# Reading a nanobody interface with MutT

Our starting design was a nanobody set against a Bacillota protein annotated as DNA mismatch repair protein MutT.

Target: MKKIILTTMCLICDNDGKYLVEKRIKKDWPGLTFPGGHVEDGENIVDSCIREVKEETGLDIFSPICVGYYEWNESDVRHLSILFKTNTFKGKIKSSKEGQVFFIDKNEIKNHKLSNDFHKILKKFE

Starting nanobody: QVQLVESGGGLVQAGDSLRVSCAGSGFTFRKYAVGWFRQAPGKEREFVASIYSTGYTLYADSVRGRFTISRDNAESMMYLQMNSLKPEDTAVYYCAARYSMFGLLRDPSDVAYWGQGTQVTVSS

Predicted complex (target, then binder):
Amino acid sequence: MKKIILTTMCLICDNDGKYLVEKRIKKDWPGLTFPGGHVEDGENIVDSCIREVKEETGLDIFSPICVGYYEWNESDVRHLSILFKTNTFKGKIKSSKEGQVFFIDKNEIKNHKLSNDFHKILKKFE
Amino acid sequence: QVQLVESGGGLVQAGDSLRVSCAGSGFTFRKYAVGWFRQAPGKEREFVASIYSTGYTLYADSVRGRFTISRDNAESMMYLQMNSLKPEDTAVYYCAARYSMFGLLRDPSDVAYWGQGTQVTVSS
């Protein structure tokens, strides 16, 4: 049986219909993505989503709803990302050394460089 | 600035063990897959071992059973314990890192950040 690596990604939408994105500014895979990360041992998937958003963006999110998944296989590993959406959040954005975090009009996202596979992930929210 | 700094290389006899270390700074270490590649004179840089952010490990067939990779996220350190060393293990060993959300670290083309390298020489 293949090992599963479990991650989360979260679309945070504001009242103007803009999406919160992270633009990675390090030499690694530059481009736009959603906040996310790995589910830790002993951690519920929803709690992981909330924690990763807080760590990467400074925002406290509420009531994230699972909207689907994105998966791919690599060697004997299945990567599985659980995709969440919320429009309920509090706090002020805090960008990190990993990248700039900001709200962008969803129609403008395609005008930016996207991180690997992000275009496929975006379709899952449509 | 992202830095990966290797240490612990040296000259050893065939059959000996050696432990090399990599210290990471300038990035959130626990969010990266990290690993070792090596380059012998006149050869291409090749995969040795990697350890994913969650602890999943990969090894090249040539080192499986002899080398053990590990990481300490609290100290931002990665280690390679090399047992039963052979002359063909002689190479410069490079620490490497890839953002873990992009997948496993197995090929030089996956690597976002390289270290400077540490020389490991195994004499017969």

Every structure and binding change here was predicted by computation, not observed in an experiment. Residues are numbered sequentially along each chain, not by an antibody scheme.

All three binder loops met the target. In CDR1, R30 and K31 formed salt bridges with the target's E40, E52, E55 and E56. CDR2 gathered around the target's H38, while CDR3 stretched from the target's D28 and W29 past G37 to E74.

## Step 1: A112T

We begin in the binder's CDR3, where A112, resting against the target's D28, became threonine. The edit was predicted to be neutral and was not kept. The complex could not be placed reliably, so that verdict is tentative and has no structural explanation.

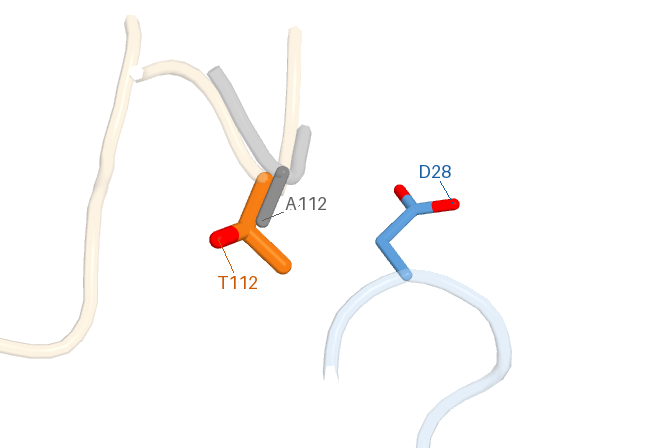
A112T beside the target's D28, with the old side chain gray, the new one orange and target residues blue. Throughout, dashed lines are the polar contacts of just the one model drawn; the text goes by what most predictions agree on, which may be fewer bonds.

## Step 2: M101R

The binder's M101, in CDR3, lay against the target's T7 and G37. With arginine there, the design ranked higher and became the best design so far.

R101 formed a salt bridge with the target's E56 and hydrogen-bonded to T33 and the backbone of F34 and G36. Arginine probably suited this spot because it matches methionine's reach and adds a charged tip that can donate hydrogen bonds.

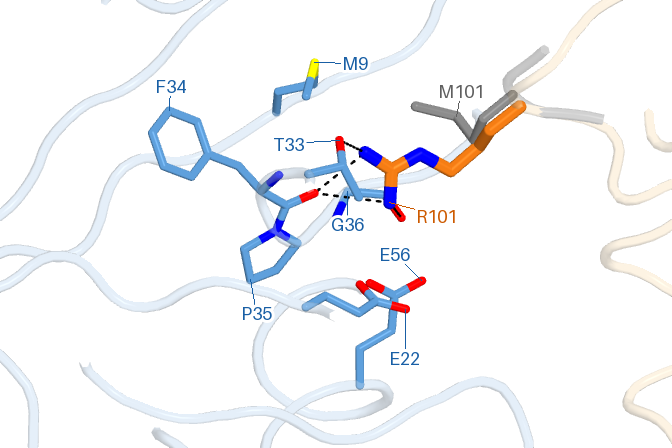
M101R with the target's T33, F34, G36 and E56.

## Step 3: Y99N

Next, the binder's Y99 became asparagine. This CDR3 tyrosine had touched the target's R24 and E98 and hydrogen-bonded to E56. The ranking held level, and tyrosine stayed.

N99 hydrogen-bonded to the target's E98 and, through its backbone, to D28, perhaps compensating for the lost ring.

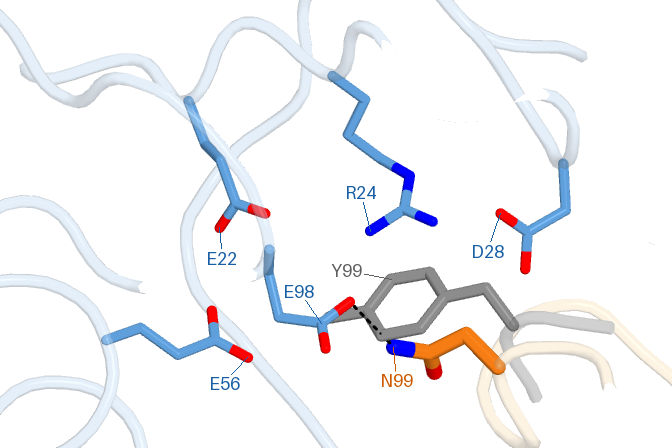
Y99N among the target's R24, D28, E56 and E98.

## Step 4: G103Q and A112N

Two CDR3 edits came together. The binder's G103 had only grazed the target's W72, E74 and H79, and A112 sat against D28. The pair was predicted to be strongly deleterious and was dropped.

No trustworthy pose emerged. Glutamine may have crowded a spot suited to glycine, but we cannot separate the two edits.

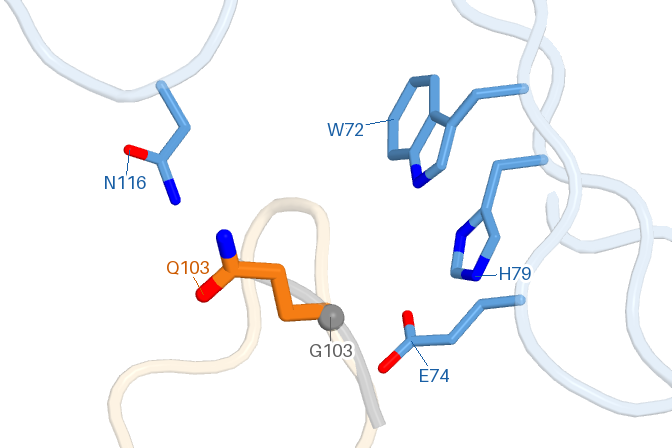
G103Q near the target's W72, E74 and H79.

## Step 5: R106Y

The binder's R106, a CDR3 residue hydrogen-bonded to the target's S75, became tyrosine. Predicted binding was essentially unchanged, so arginine remained.

Y106 leaned on the target's E74 and hydrogen-bonded to it, apparently trading one polar partner for another of similar value.

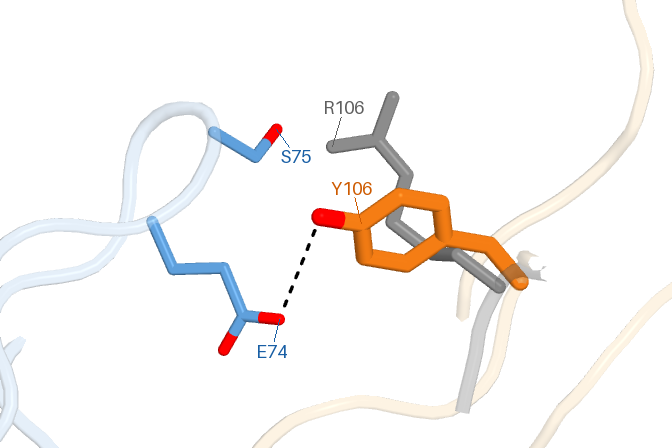
R106Y beside the target's E74 and S75.

## Step 6: R101Q

Here glutamine replaced the binder's R101, which had engaged the target's T33, E56 and the backbone around G36. This design ranked far lower and was discarded.

Its pose was uncertain. Glutamine is shorter and uncharged, so it plausibly could not reproduce arginine's bonds. Charge may not be the whole story, since the greasier methionine had supported a defined pose.

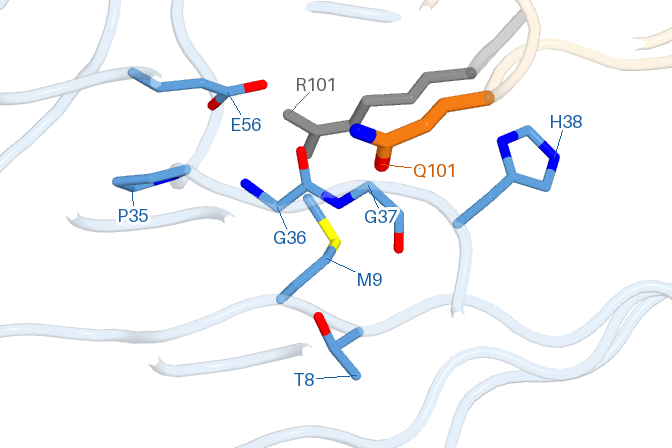
R101Q with the target's G36, G37 and E56.

## Step 7: L104Y and A112N

In the binder's CDR3, L104 had nestled against the target's E74 and V77, its backbone bonded to E74, while A112 touched D28. Changing them to tyrosine and asparagine gave a poorer predicted binder, and neither edit was kept.

N112 still met the target's D28. Y104 lay against the target's I5 and V77 but lost E74, and CDR2 lost contacts with H38. The larger ring may have shifted the binder, though N112 could share the blame.

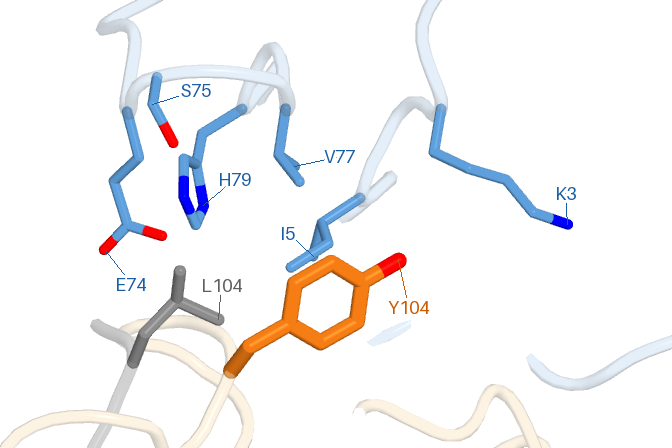
L104Y among the target's I5, E74 and V77.

## Step 8: Y52R and R101S

The binder's Y52, in CDR2, had touched the target's I5 and hydrogen-bonded to H38, while R101 reached G36 and E56. They became arginine and serine. The predicted effect was severely deleterious, and both were set aside.

There was no dependable pose to inspect. Serine's short reach is a plausible cause, echoing step 6, but Y52R was never tested alone.

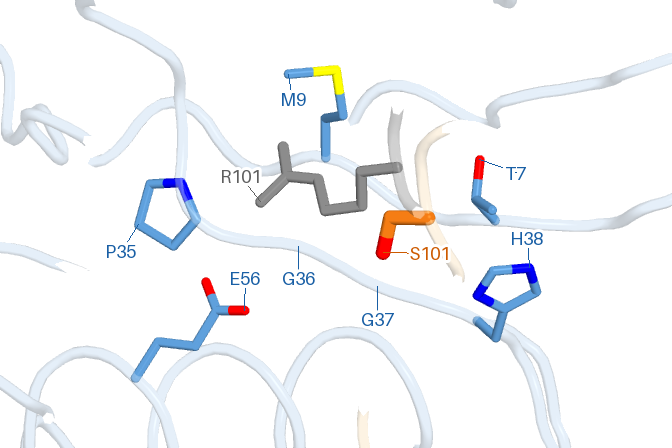
R101S with the target's G36, G37 and E56.

## Step 9: G55T and Y56R

Now consider two neighbors in the binder's CDR2. G55 had no stable partner, and Y56 rested on the target's K3 and V77. With threonine and arginine in their places, the design ranked higher and became the best design so far.

T55 hydrogen-bonded to the target's D41, and R56 to the backbone of I4, while several CDR2 contacts with H38 disappeared. The new polar anchors probably outweighed those losses, although this step cannot divide the credit.

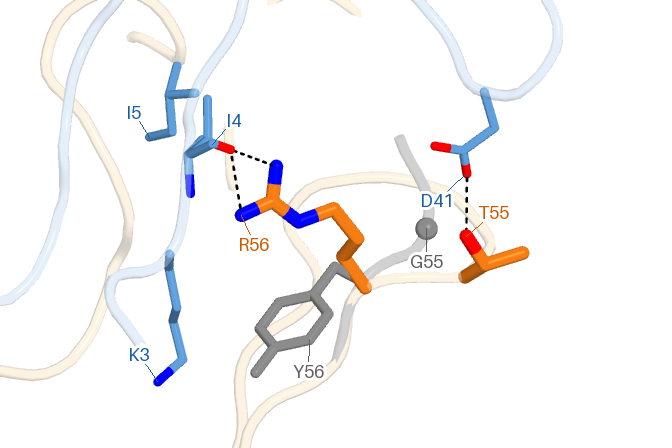
G55T and Y56R near the target's K3, I4, I5 and D41, with the old binder laid onto the new pose.

## Step 10: F102A

The binder's F102, in CDR3, pressed against the target's D28 and W29. Trimming it to alanine produced a better predicted binder, which was carried forward.

A102 still touched the target's W29, and the binder's L104 regained its backbone bond to E74. Removing the ring may have let the loop settle more comfortably.

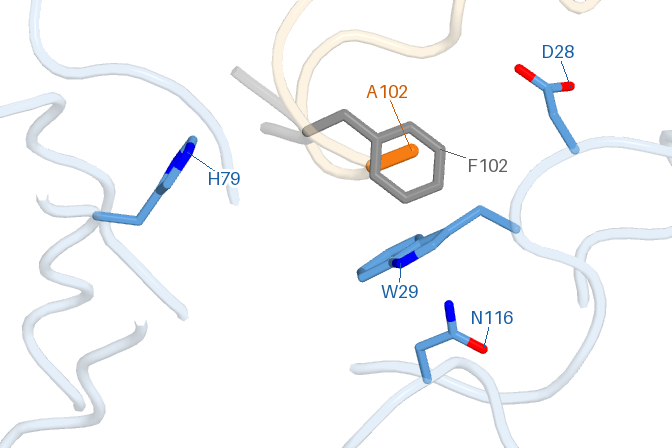
F102A beside the target's D28 and W29.

## Step 11: Y32A

Alanine next replaced the binder's Y32, a CDR1 residue that lay against the target's E98 and hydrogen-bonded to it. The ranking fell sharply, and tyrosine was retained.

A32 had no lasting contact with the target. A methyl group presumably could replace neither the ring's surface nor its hydroxyl.

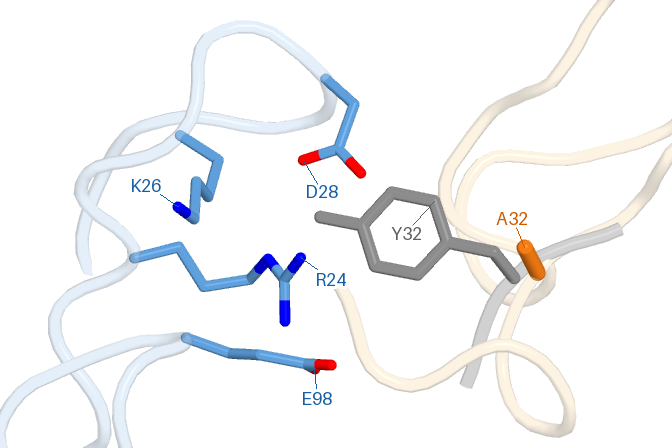
Y32A with the target's R24, D28 and E98.

## Step 12: R98H

The binder's R98, at the base of CDR3, formed a salt bridge with the target's E74. Histidine there made a much poorer predicted binder and was rejected.

The pose was unresolved, so we can only infer that a shorter, mostly neutral side chain failed to sustain the bridge.

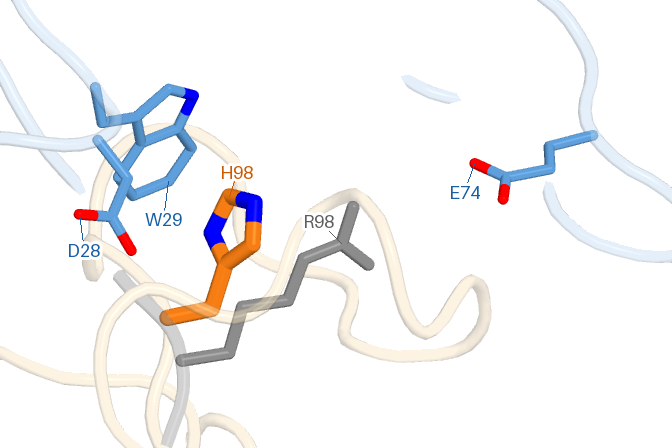
R98H near the target's D28, W29 and E74.

## Step 13: T54I

In CDR2, the binder's T54 by now had no consistent target contact. Changing it to isoleucine was predicted to be beneficial, giving a new best design so far.

I54 merely brushed the target's D41, which hardly explains the gain. The effect may have been indirect, since the binder's Y52 gained contacts with the target's H38 and E40, and R56 bonded to H38.

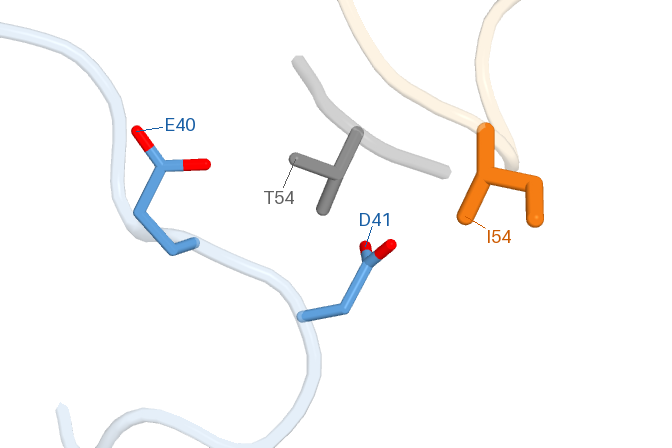
T54I beside the target's E40 and D41.

## Step 14: Y52N

The binder's Y52, lying on the target's H38 and hydrogen-bonded to E40, became asparagine. The design ranked lower, and the edit was dropped.

N52 found no regular partner, and the neighboring T55 lost the target's D41. The ring likely both spanned the gap and steadied CDR2.

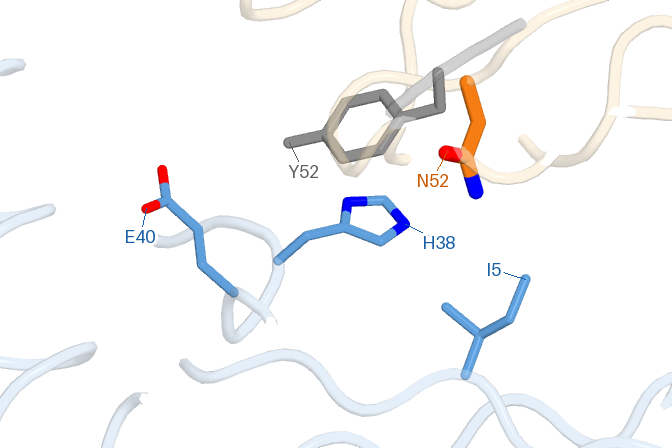
Y52N with the target's I5, H38 and E40.

## Step 15: A112G

The binder's A112 touched the target's D28 and bonded through its backbone to K27. Glycine there was predicted to be neutral, and alanine stayed.

The backbone bond survived, and the binder's Y113 picked up contact with the target's D28, suggesting that the methyl group was dispensable.

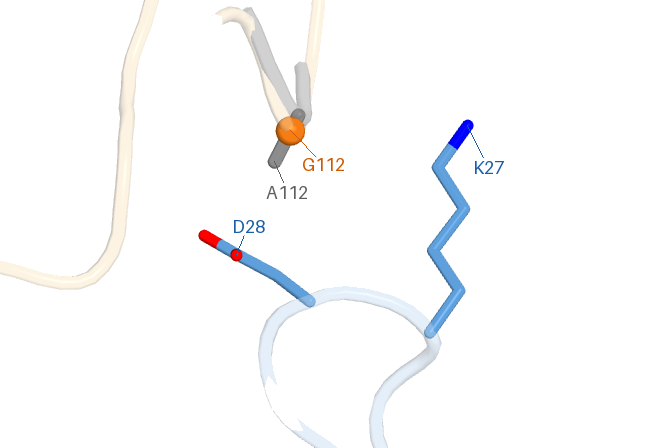
A112G beside the target's K27 and D28.

## Step 16: T55V

Valine replaced the binder's T55, which touched and hydrogen-bonded to the target's D41. The result was a poorer predicted binder, so threonine remained.

V55 kept the contact but lost the hydrogen bond. Because the two side chains are nearly the same shape, this points to the hydroxyl as the useful feature.

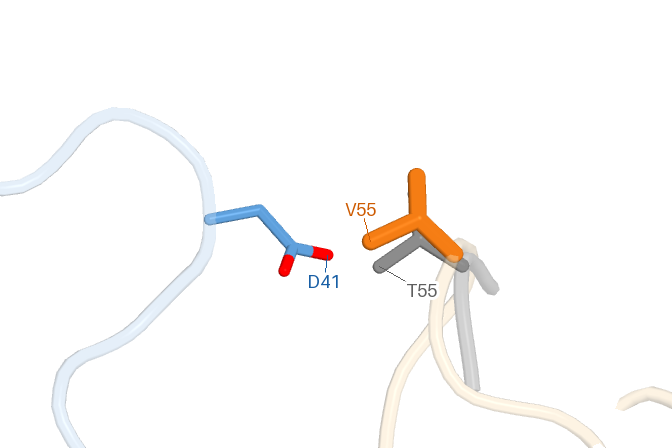
T55V beside the target's D41.

## Step 17: R56Y

The binder's R56, resting on the target's I5 and hydrogen-bonded to H38, was returned to tyrosine. The reversion ranked lower and was not kept.

Y56 bonded to the target's I4 backbone instead, and the binder's S100 also lost H38. Arginine's flexible reach seemed to suit this arrangement of CDR2 better.

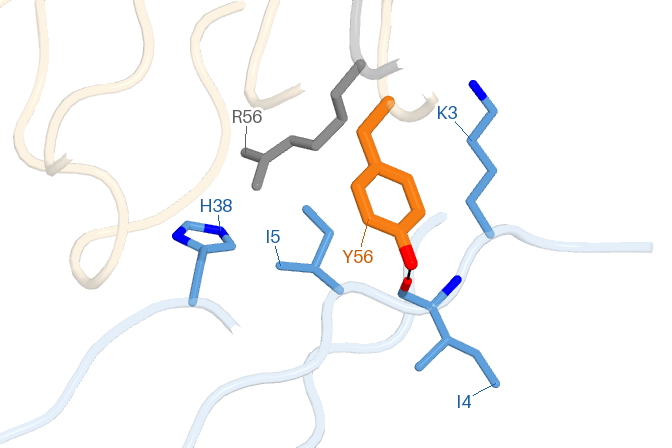
R56Y among the target's K3, I4, I5 and H38.

## What the predictions favor

The best design overall came from step 13 and carried T54I, G55T, Y56R, M101R and F102A. It ranked far higher than the start, with a confidently modelled interface.

Final nanobody: QVQLVESGGGLVQAGDSLRVSCAGSGFTFRKYAVGWFRQAPGKEREFVASIYSITRTLYADSVRGRFTISRDNAESMMYLQMNSLKPEDTAVYYCAARYSRAGLLRDPSDVAYWGQGTQVTVSS

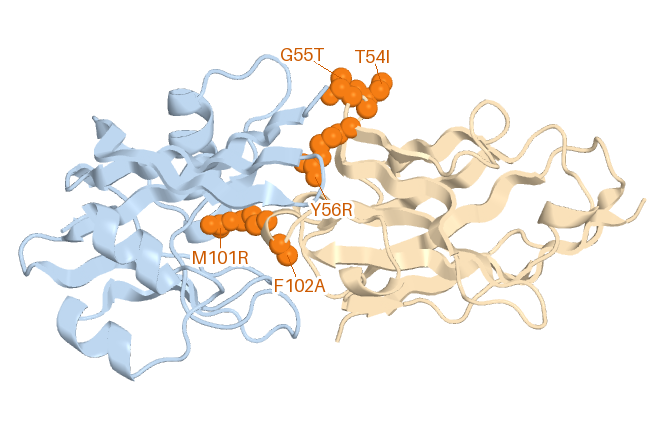
The whole final complex, with the target pale blue, the binder pale orange and side chains that differ from the start as orange spheres.

Against this largely acidic site, the predictions favored long, basic side chains and well-placed hydrogen-bond donors. The binder's R98 paired with the target's E74. Its R101 bonded to the target's F34 and G36 backbone, although the earlier bridge to E56 was absent from the final model. The binder's R30 and K31 also met target glutamates but were never varied.

Tyrosine was favored at binder positions 32, facing the target's E98, and 52, facing H38 and E40. The rest of CDR2 did best with isoleucine at 54, a hydroxyl at 55 for the target's D41, and arginine at 56. In CDR3, alanine was preferred to phenylalanine at 102, while positions 99, 106 and 112 tolerated the single edits tried.

The predictions argued against shortening the binder's arginines at 98 and 101, shrinking its tyrosines at 32 and 52, or removing the hydroxyl at 55. Extra bulk at 103 or 104 also looked unpromising, though that evidence came only from paired edits.